# Redesigning a nanobody against a bacterial RNA-binding S4 domain-containing protein

Target sequence: MRQTETRECWVDALPVTLQQFLKLADIVSSGGEAKWRIGEGEVRVNGAVELRRSRKLQAGDQVAVDGIAHVLLVSIGAAPEGVEDEPLDD

Starting nanobody, numbered sequentially along the chain: QVQLQESGGGLVQAGGSLRLSCAASGGYSRLKSMAWFRQAPGKAREFAAGIIIALGNTDYEDSVKGRFTISRDNAKNTMYLQMNSLKPEDTAVYYCAASRIALLGLRFDESRVDYWGKGTQVTVSS

Co-folded model of the target and the binder:
Amino acid sequence: MRQTETRECWVDALPVTLQQFLKLADIVSSGGEAKWRIGEGEVRVNGAVELRRSRKLQAGDQVAVDGIAHVLLVSIGAAPEGVEDEPLDD
Amino acid sequence: QVQLQESGGGLVQAGGSLRLSCAASGGYSRLKSMAWFRQAPGKAREFAAGIIIALGNTDYEDSVKGRFTISRDNAKNTMYLQMNSLKPEDTAVYYCAASRIALLGLRFDESRVDYWGKGTQVTVSS
């Protein structure tokens, strides 16, 4: 167990597609990379391989790539205080 | 600490153009959305243009659509506002704003902003 298990990705609204999520969570740098990795079966949603890059995610869905899970969270108010993806050290 | 530094403001004649820059330091990778707000003399600060950093999606206040273009250069941790066909009513202090949330609702309000720049004055003379 050498990788971070879960990371948070905050948005203020839905829908968010799987392709958009991979970009928002910094898993990929482009839509082309997202398309390729999804099409190769490298991406799981809630434990199952997902091949549809246009799949609409729901709040609380977990997207896993390379053994790292990322959870989609929806904020309806001000940005969450004291909640960050990582410590301040890079 | 994330710090935002605006530049590119100044005096320009009506019909002219300016390009504003906002350089982010101290944690650009944590930012998901950025925007320009502006405050005209005697008025409330209002959203002008916004961008979702990773997606490139943009939104604009109606009075600037077609004249202003927001963009970013992630390698330089910098957001830009290209302002064309400037009018005297565009005179304002322009503020760079950033959020740790991807604001997909397409309109930022001040309650969603985590970090503010100091502002840069834009003055458009007739």
């Amino acid at each position: 167990m050498r990788q971070t298990e879960t990371r948070e990705c905050w948005v203020d609204a839905l829908p968010v597609t799987l392709q958009q999520f991979l970009k928002l969570a910094d898993i990929v740098s482009s839509g082309g990379e997202a398309k390729w990795r999804i099409g190769e079966g490298e991406v799981r949603v809630n434990g199952a391989v997902e091949l549809r890059r246009s799949r609409k995610l729901q709040a609380g869905d977990q997207v896993a790539v390379d053994g790292i899970a990322h959870v989609l969270l929806v904020s309806i108010g001000a940005a969450p205080e004291g909640v960050e993806d990582e410590p301040l050290d890079d | 600490q994330v710090q935002l530094q605006e530049s590119g403001g100044g005096l320009v004649q009506a019909g002219g153009s300016l390009r504003l820059s906002c350089a982010a330091s101290g944690g650009y990778s944590r930012l998901k959305s950025m925007a320009w707000f502006r405050q005209a003399p005697g008025k409330a600060r209002e959203f002008a243009a916004g961008i979702i950093i990773a997606l490139g999606n943009t939104d604009y206040e109606d009075s600037v659509k077609g004249r202003f273009t927001i963009s970013r250069d992630n390698a330089k941790n910098t957001m830009y506002l290209q302002m064309n066909s400037l009018k005297p009513e565009d005179t304002a202090v322009y503020y760079c704003a950033a959020s740790r949330i991807a604001l997909l609702g397409l309109r930022f309000d001040e309650s969603r902003v985590d970090y503010w720049g100091k502002g840069t004055q834009v003055t458009v003379s007739s």

Every structure and binding effect here, however plausible, was computed rather than measured.

## 1. S111→E + R112→H

In CDR3, S111 grazed the target's A78 and A79, while R112 hydrogen-bonded to S75 and G77 and lay against I76. For this variant, predicted affinity fell sharply, and the starting design remained the running best. No reliable binding pose emerged, perhaps because histidine could not match arginine's reach.

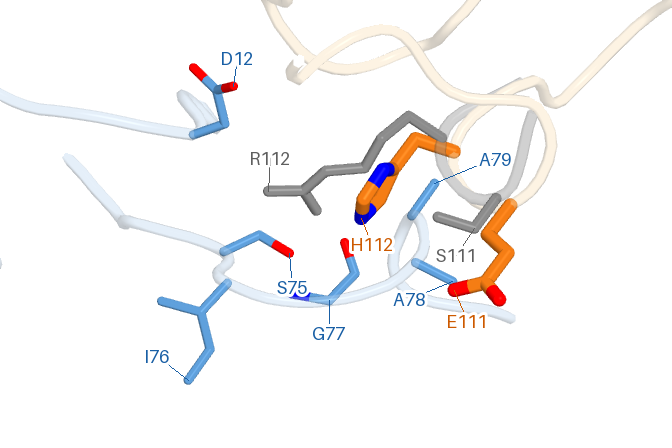
S111→E + R112→H overlaid on the earlier pose near target residues S75 to A79, with old side chains gray, new ones orange and the target blue. Throughout, dashed lines are the polar contacts of just the one model drawn; only those that persist from model to model count as bonds in the text.

## 2. R30→S + I52→V

R30 in CDR1 rested on the target's L88, and I52 in CDR2 brushed L24. With both substitutions applied, modelled binding strengthened, making this the running best. S30 had no consistent partner and V52 still only brushed L24. The L88 contact seemed dispensable, but the contacts did not explain the gain.

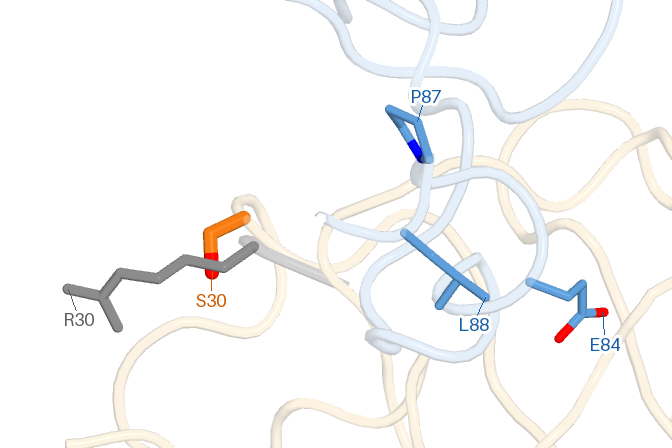
R30→S beside the target's E84, P87 and L88.

## 3. A54→I + L103→Y

A54 in CDR2 nestled against the target's helical K23 and L24, and L103 in CDR3 leaned on D12. Introduced into the running best, the pair produced a large predicted loss and was dropped. Y103 still met D12, but I54 kept only K23, suggesting that a larger side chain fitted poorly against the helix.

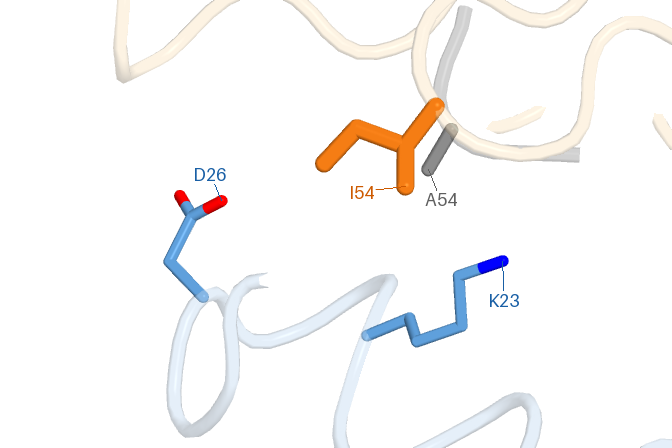
A54→I near the target's K23 and D26, with the old binder overlaid on the new pose.

## 4. I101→N + R112→N

I101 covered the target's W10, V11 and D12, and R112 hydrogen-bonded to S75. Once both were asparagine, expected affinity was far lower, so neither change was kept. The binding pose became uncertain. Asparagine probably offered too little nonpolar surface at 101, too little length at 112, or both.

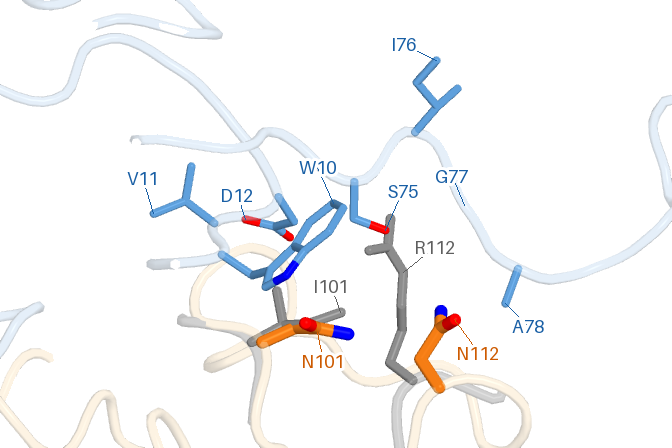
I101→N + R112→N overlaid on the earlier pose, near the target's W10 to D12 and S75 to A78.

## 5. I101→T + G105→S + L106→G

I101 lay along the target's W10 to D12, G105 hydrogen-bonded to D12 through its backbone, and L106 had no regular partner. For this candidate, computed affinity improved, and it became the running best.

T101, branched like isoleucine, retained W10 and V11, while G106 stayed out of contact. S105 kept the backbone bond and added a side-chain hydrogen bond to D12. A hydroxyl suits an aspartate, so this may have helped, though the substitutions were not tested separately.

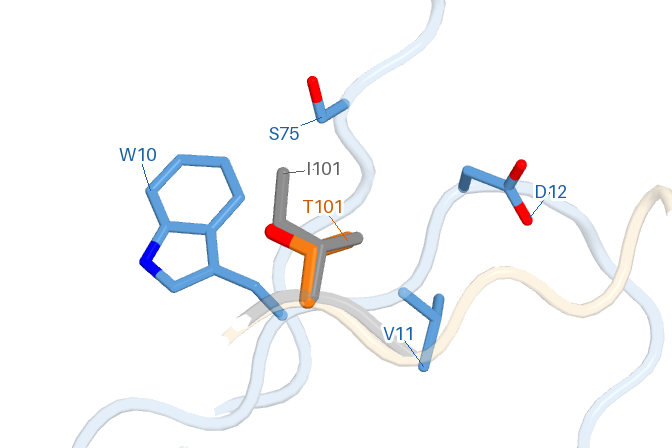
I101→T beside the target's W10, V11, D12 and S75.

## 6. A54→K + S105→H

A54 sat against the target's K23 and L24, and S105 gripped D12. When these substitutions were applied, predicted binding weakened, and both were discarded. K54 kept L24 and formed a salt bridge with the target's D26, but H105 let go of D12, and the binder's K32 lost its hydrogen bond to the L24 backbone. The new charge pair apparently could not cover those losses.

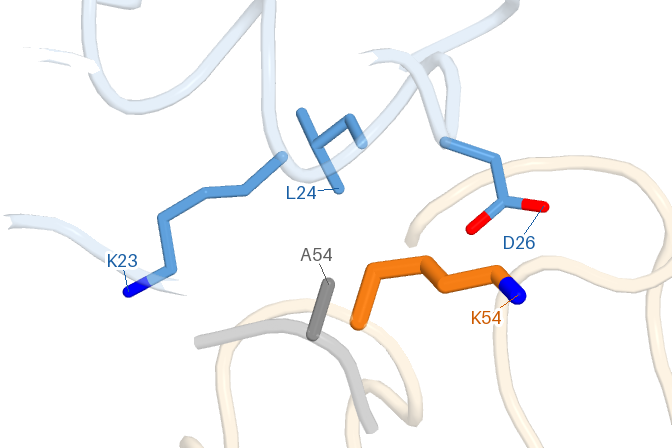
A54→K with the target's K23, L24 and D26.

## 7. L55→F + L103→F + S105→N

L55 in CDR2 spanned the target's Q20, K23 and L24, while L103 and S105 both met D12. Together, the substitutions produced a loss in modelled binding, leaving the running best unchanged.

Both phenylalanines kept the leucines' partners, and A54 gained a backbone hydrogen bond to the target's K23. However, N105 disengaged from D12, L104 came off V11, and R112 lost its bond to the S75 backbone. A looser CDR3 was the likely cost.

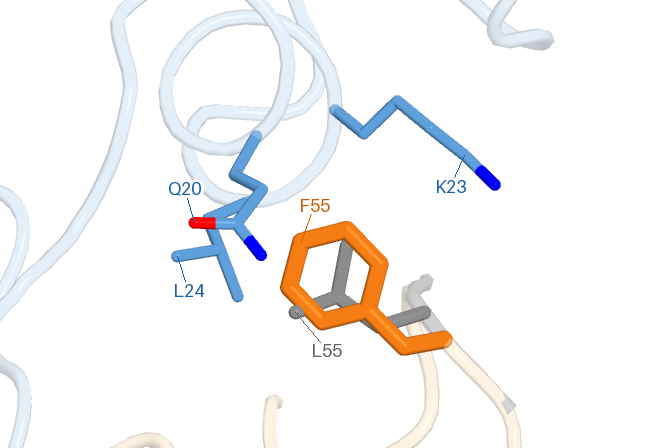
L55→F against the target's Q20, K23 and L24.

## 8. A102→H + L104→V

A102 made backbone-to-backbone hydrogen bonds with the target's W10 and D12. L104 also bonded to D12 through its backbone, and both touched V11. With the pair in the sequence, predicted affinity was much lower, and it was set aside.

The old contacts at both positions survived, H102 reached the target's L24, and V104 added A13 and L24. Yet the pose shifted, separating the binder's K32 from L24 and A54 from K23. Fitting histidine into alanine's space may have displaced the other loops.

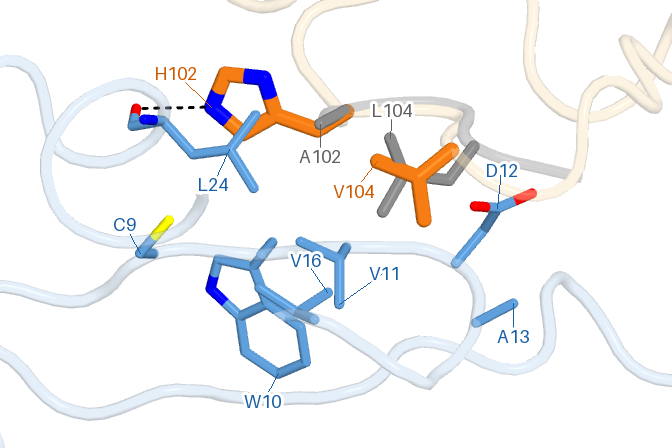
A102→H + L104→V among the target's W10 to A13, V16 and L24.

## 9. T101→E + A102→V

T101 touched the target's W10 and V11, next to A102's backbone pairing. For this variant, computed affinity declined steeply, and the running best stood. No dependable pose was found. Glutamate may have been repelled by the target's D12, or valine may have crowded the paired backbones.

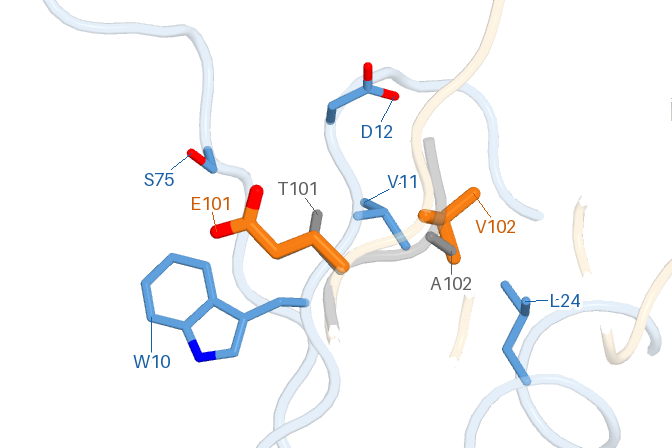
T101→E + A102→V overlaid on the earlier pose, near the target's W10, V11, D12 and L24.

## 10. L55→Q + S105→R

L55 lay on the target's Q20, K23 and L24, and S105 bonded to D12. With these substitutions applied, expected binding weakened greatly, and neither was retained. The nanobody could not be placed with confidence. Glutamine gave up a nonpolar surface, and arginine, despite its complementary charge, may have been too long for serine's spot.

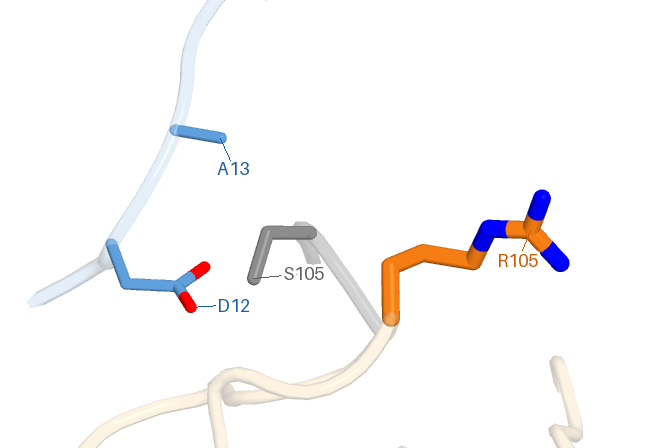
S105→R overlaid on the earlier pose, near the target's D12 and A13.

## 11. L55→G + L104→S

These leucines covered separate target patches, L55 the helix around L24 and L104 the strand at V11. Introduced into the running best, the substitutions caused a large predicted loss and were rejected. No convincing pose remained, plausibly because two hydrophobic contacts were stripped away at once.

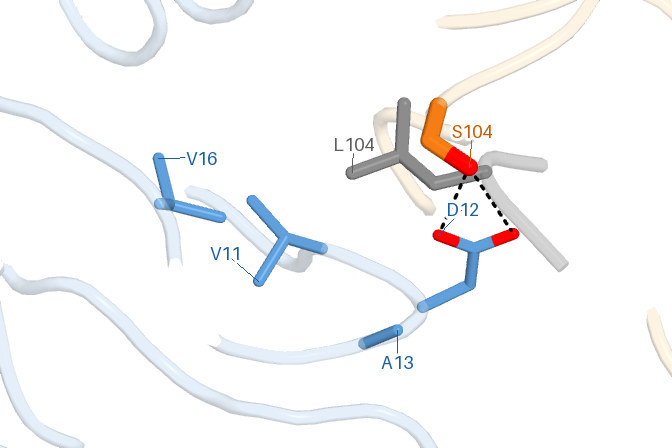
L104→S near the target's V11, D12, A13 and V16.

## 12. T101→W + L103→F

T101 rested on the target's W10 and V11, and L103 on D12. Once both were aromatic, modelled affinity was lower, so the running best stayed. All those contacts persisted, and W101 also reached the target's S75. The contacts did not account for the decline.

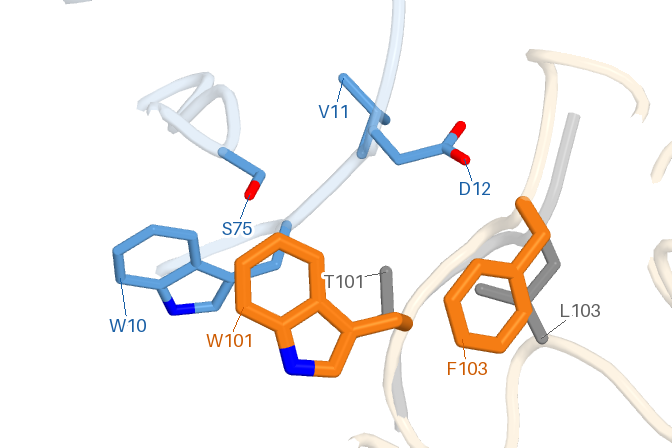
T101→W + L103→F by the target's W10, V11, D12 and S75.

## 13. L55→I + L103→P

L55 contacted the target's Q20, K23 and L24, and L103 contacted D12. For this candidate, predicted affinity dropped heavily, and it went no further. Its pose was unresolved. Proline may have distorted the CDR3 backbone that binds D12, although isoleucine's different branching could also have mattered.

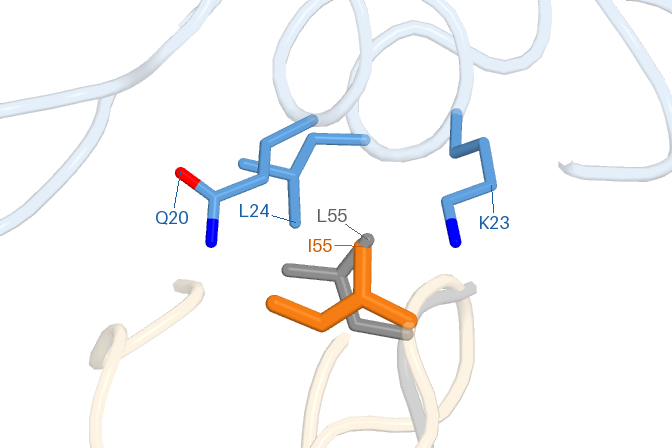
L55→I beside the target's Q20, K23 and L24.

## 14. K32→V + L104→T

K32 in CDR1 hydrogen-bonded to the backbone of the target's L24, while L104 touched V11 and bonded to D12. When the pair was applied, computed binding weakened drastically, and it was abandoned. No trustworthy pose emerged. Valine's side chain cannot donate a hydrogen bond, and threonine probably covered V11 less well.

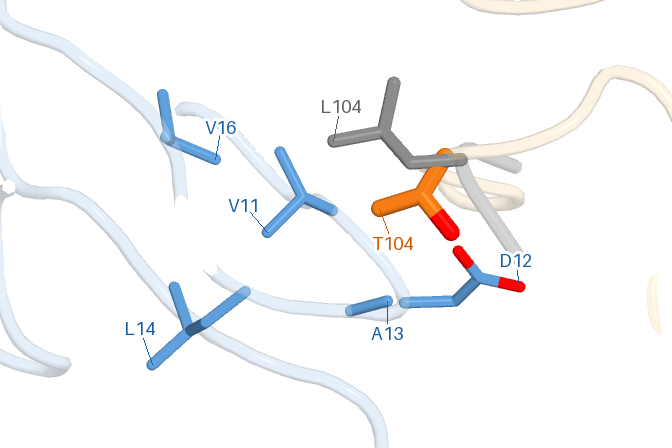
L104→T overlaid on the earlier pose, near the target's V11 to L14 and V16.

## 15. F108→Y + D109→E

Neither of these CDR3 residues had a lasting target contact. In the running best, the substitutions produced a predicted gain, and both were carried forward. Y108 and E109 did not engage the target either, so any benefit may have been indirect, perhaps through the loop's shape.

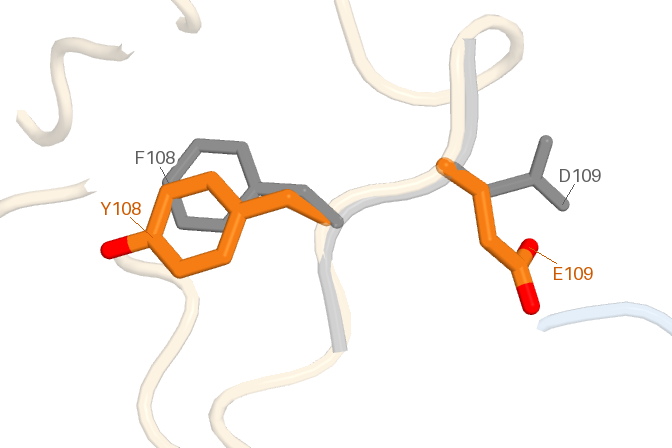
F108→Y + D109→E, with no target residue close enough to be drawn.

## 16. S29→H + A54→I + T101→H

S29 in CDR1 skimmed the target's D26, A54 met K23 and L24, and T101 lay along W10 to D12. With all three substitutions in place, expected affinity was far lower, and none was kept.

H29 lost contact, and I54 again kept only K23. H101 retained W10 but left V11 and D12. It hydrogen-bonded to the target's S75 while R112 lost its bonds there, suggesting that the two competed.

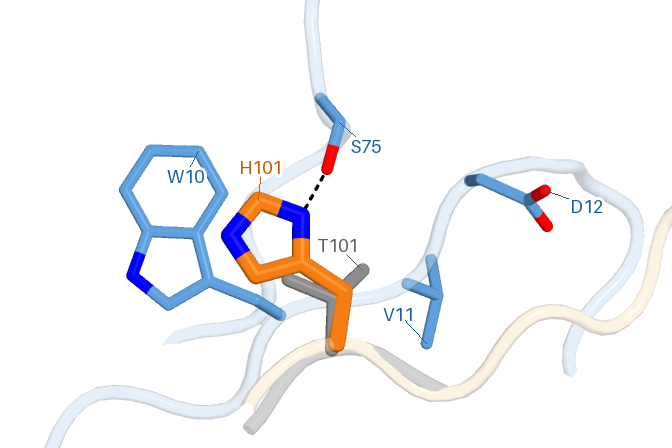
T101→H near the target's W10, V11, D12 and S75.

## What this target wants from a binder

Candidate 15 was the best overall, with a confidently modelled interface and far better predicted binding than the start. It carried R30→S + I52→V + I101→T + G105→S + L106→G + F108→Y + D109→E.

Final sequence: QVQLQESGGGLVQAGGSLRLSCAASGGYSSLKSMAWFRQAPGKAREFAAGIVIALGNTDYEDSVKGRFTISRDNAKNTMYLQMNSLKPEDTAVYYCAASRTALLSGRYEESRVDYWGKGTQVTVSS

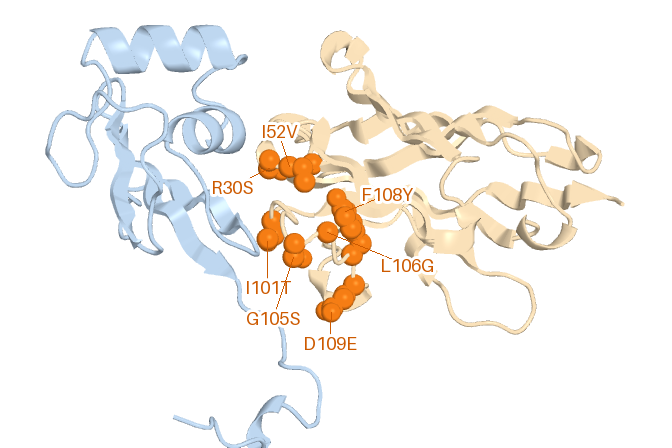
The final complex, with the target pale blue, the binder pale orange and the changed side chains as orange spheres.

The predictions favor a CDR3 that runs along the target's W10, V11 and D12. That means compact, branched threonine at 101, small alanine at 102 for backbone pairing, leucines at 103 and 104, and serine at 105 to hydrogen-bond with D12. Long, polar R112 holds the target's S75 alongside.

On the target's helix, they favor small A54 against K23 and L24, hydrophobic L55 across Q20, K23 and L24, and K32 donating a hydrogen bond to the L24 backbone.

They disfavor larger side chains at binder positions 54, 102 and 105, aromatic or acidic ones at 101, aromatics or proline at 103, and shorter ones at 32, 55, 104 and 112. Every substitution came with others, so these preferences are inferences. Across the candidates, new contacts did not pay off in the predictions when they came at the expense of established hydrogen bonds.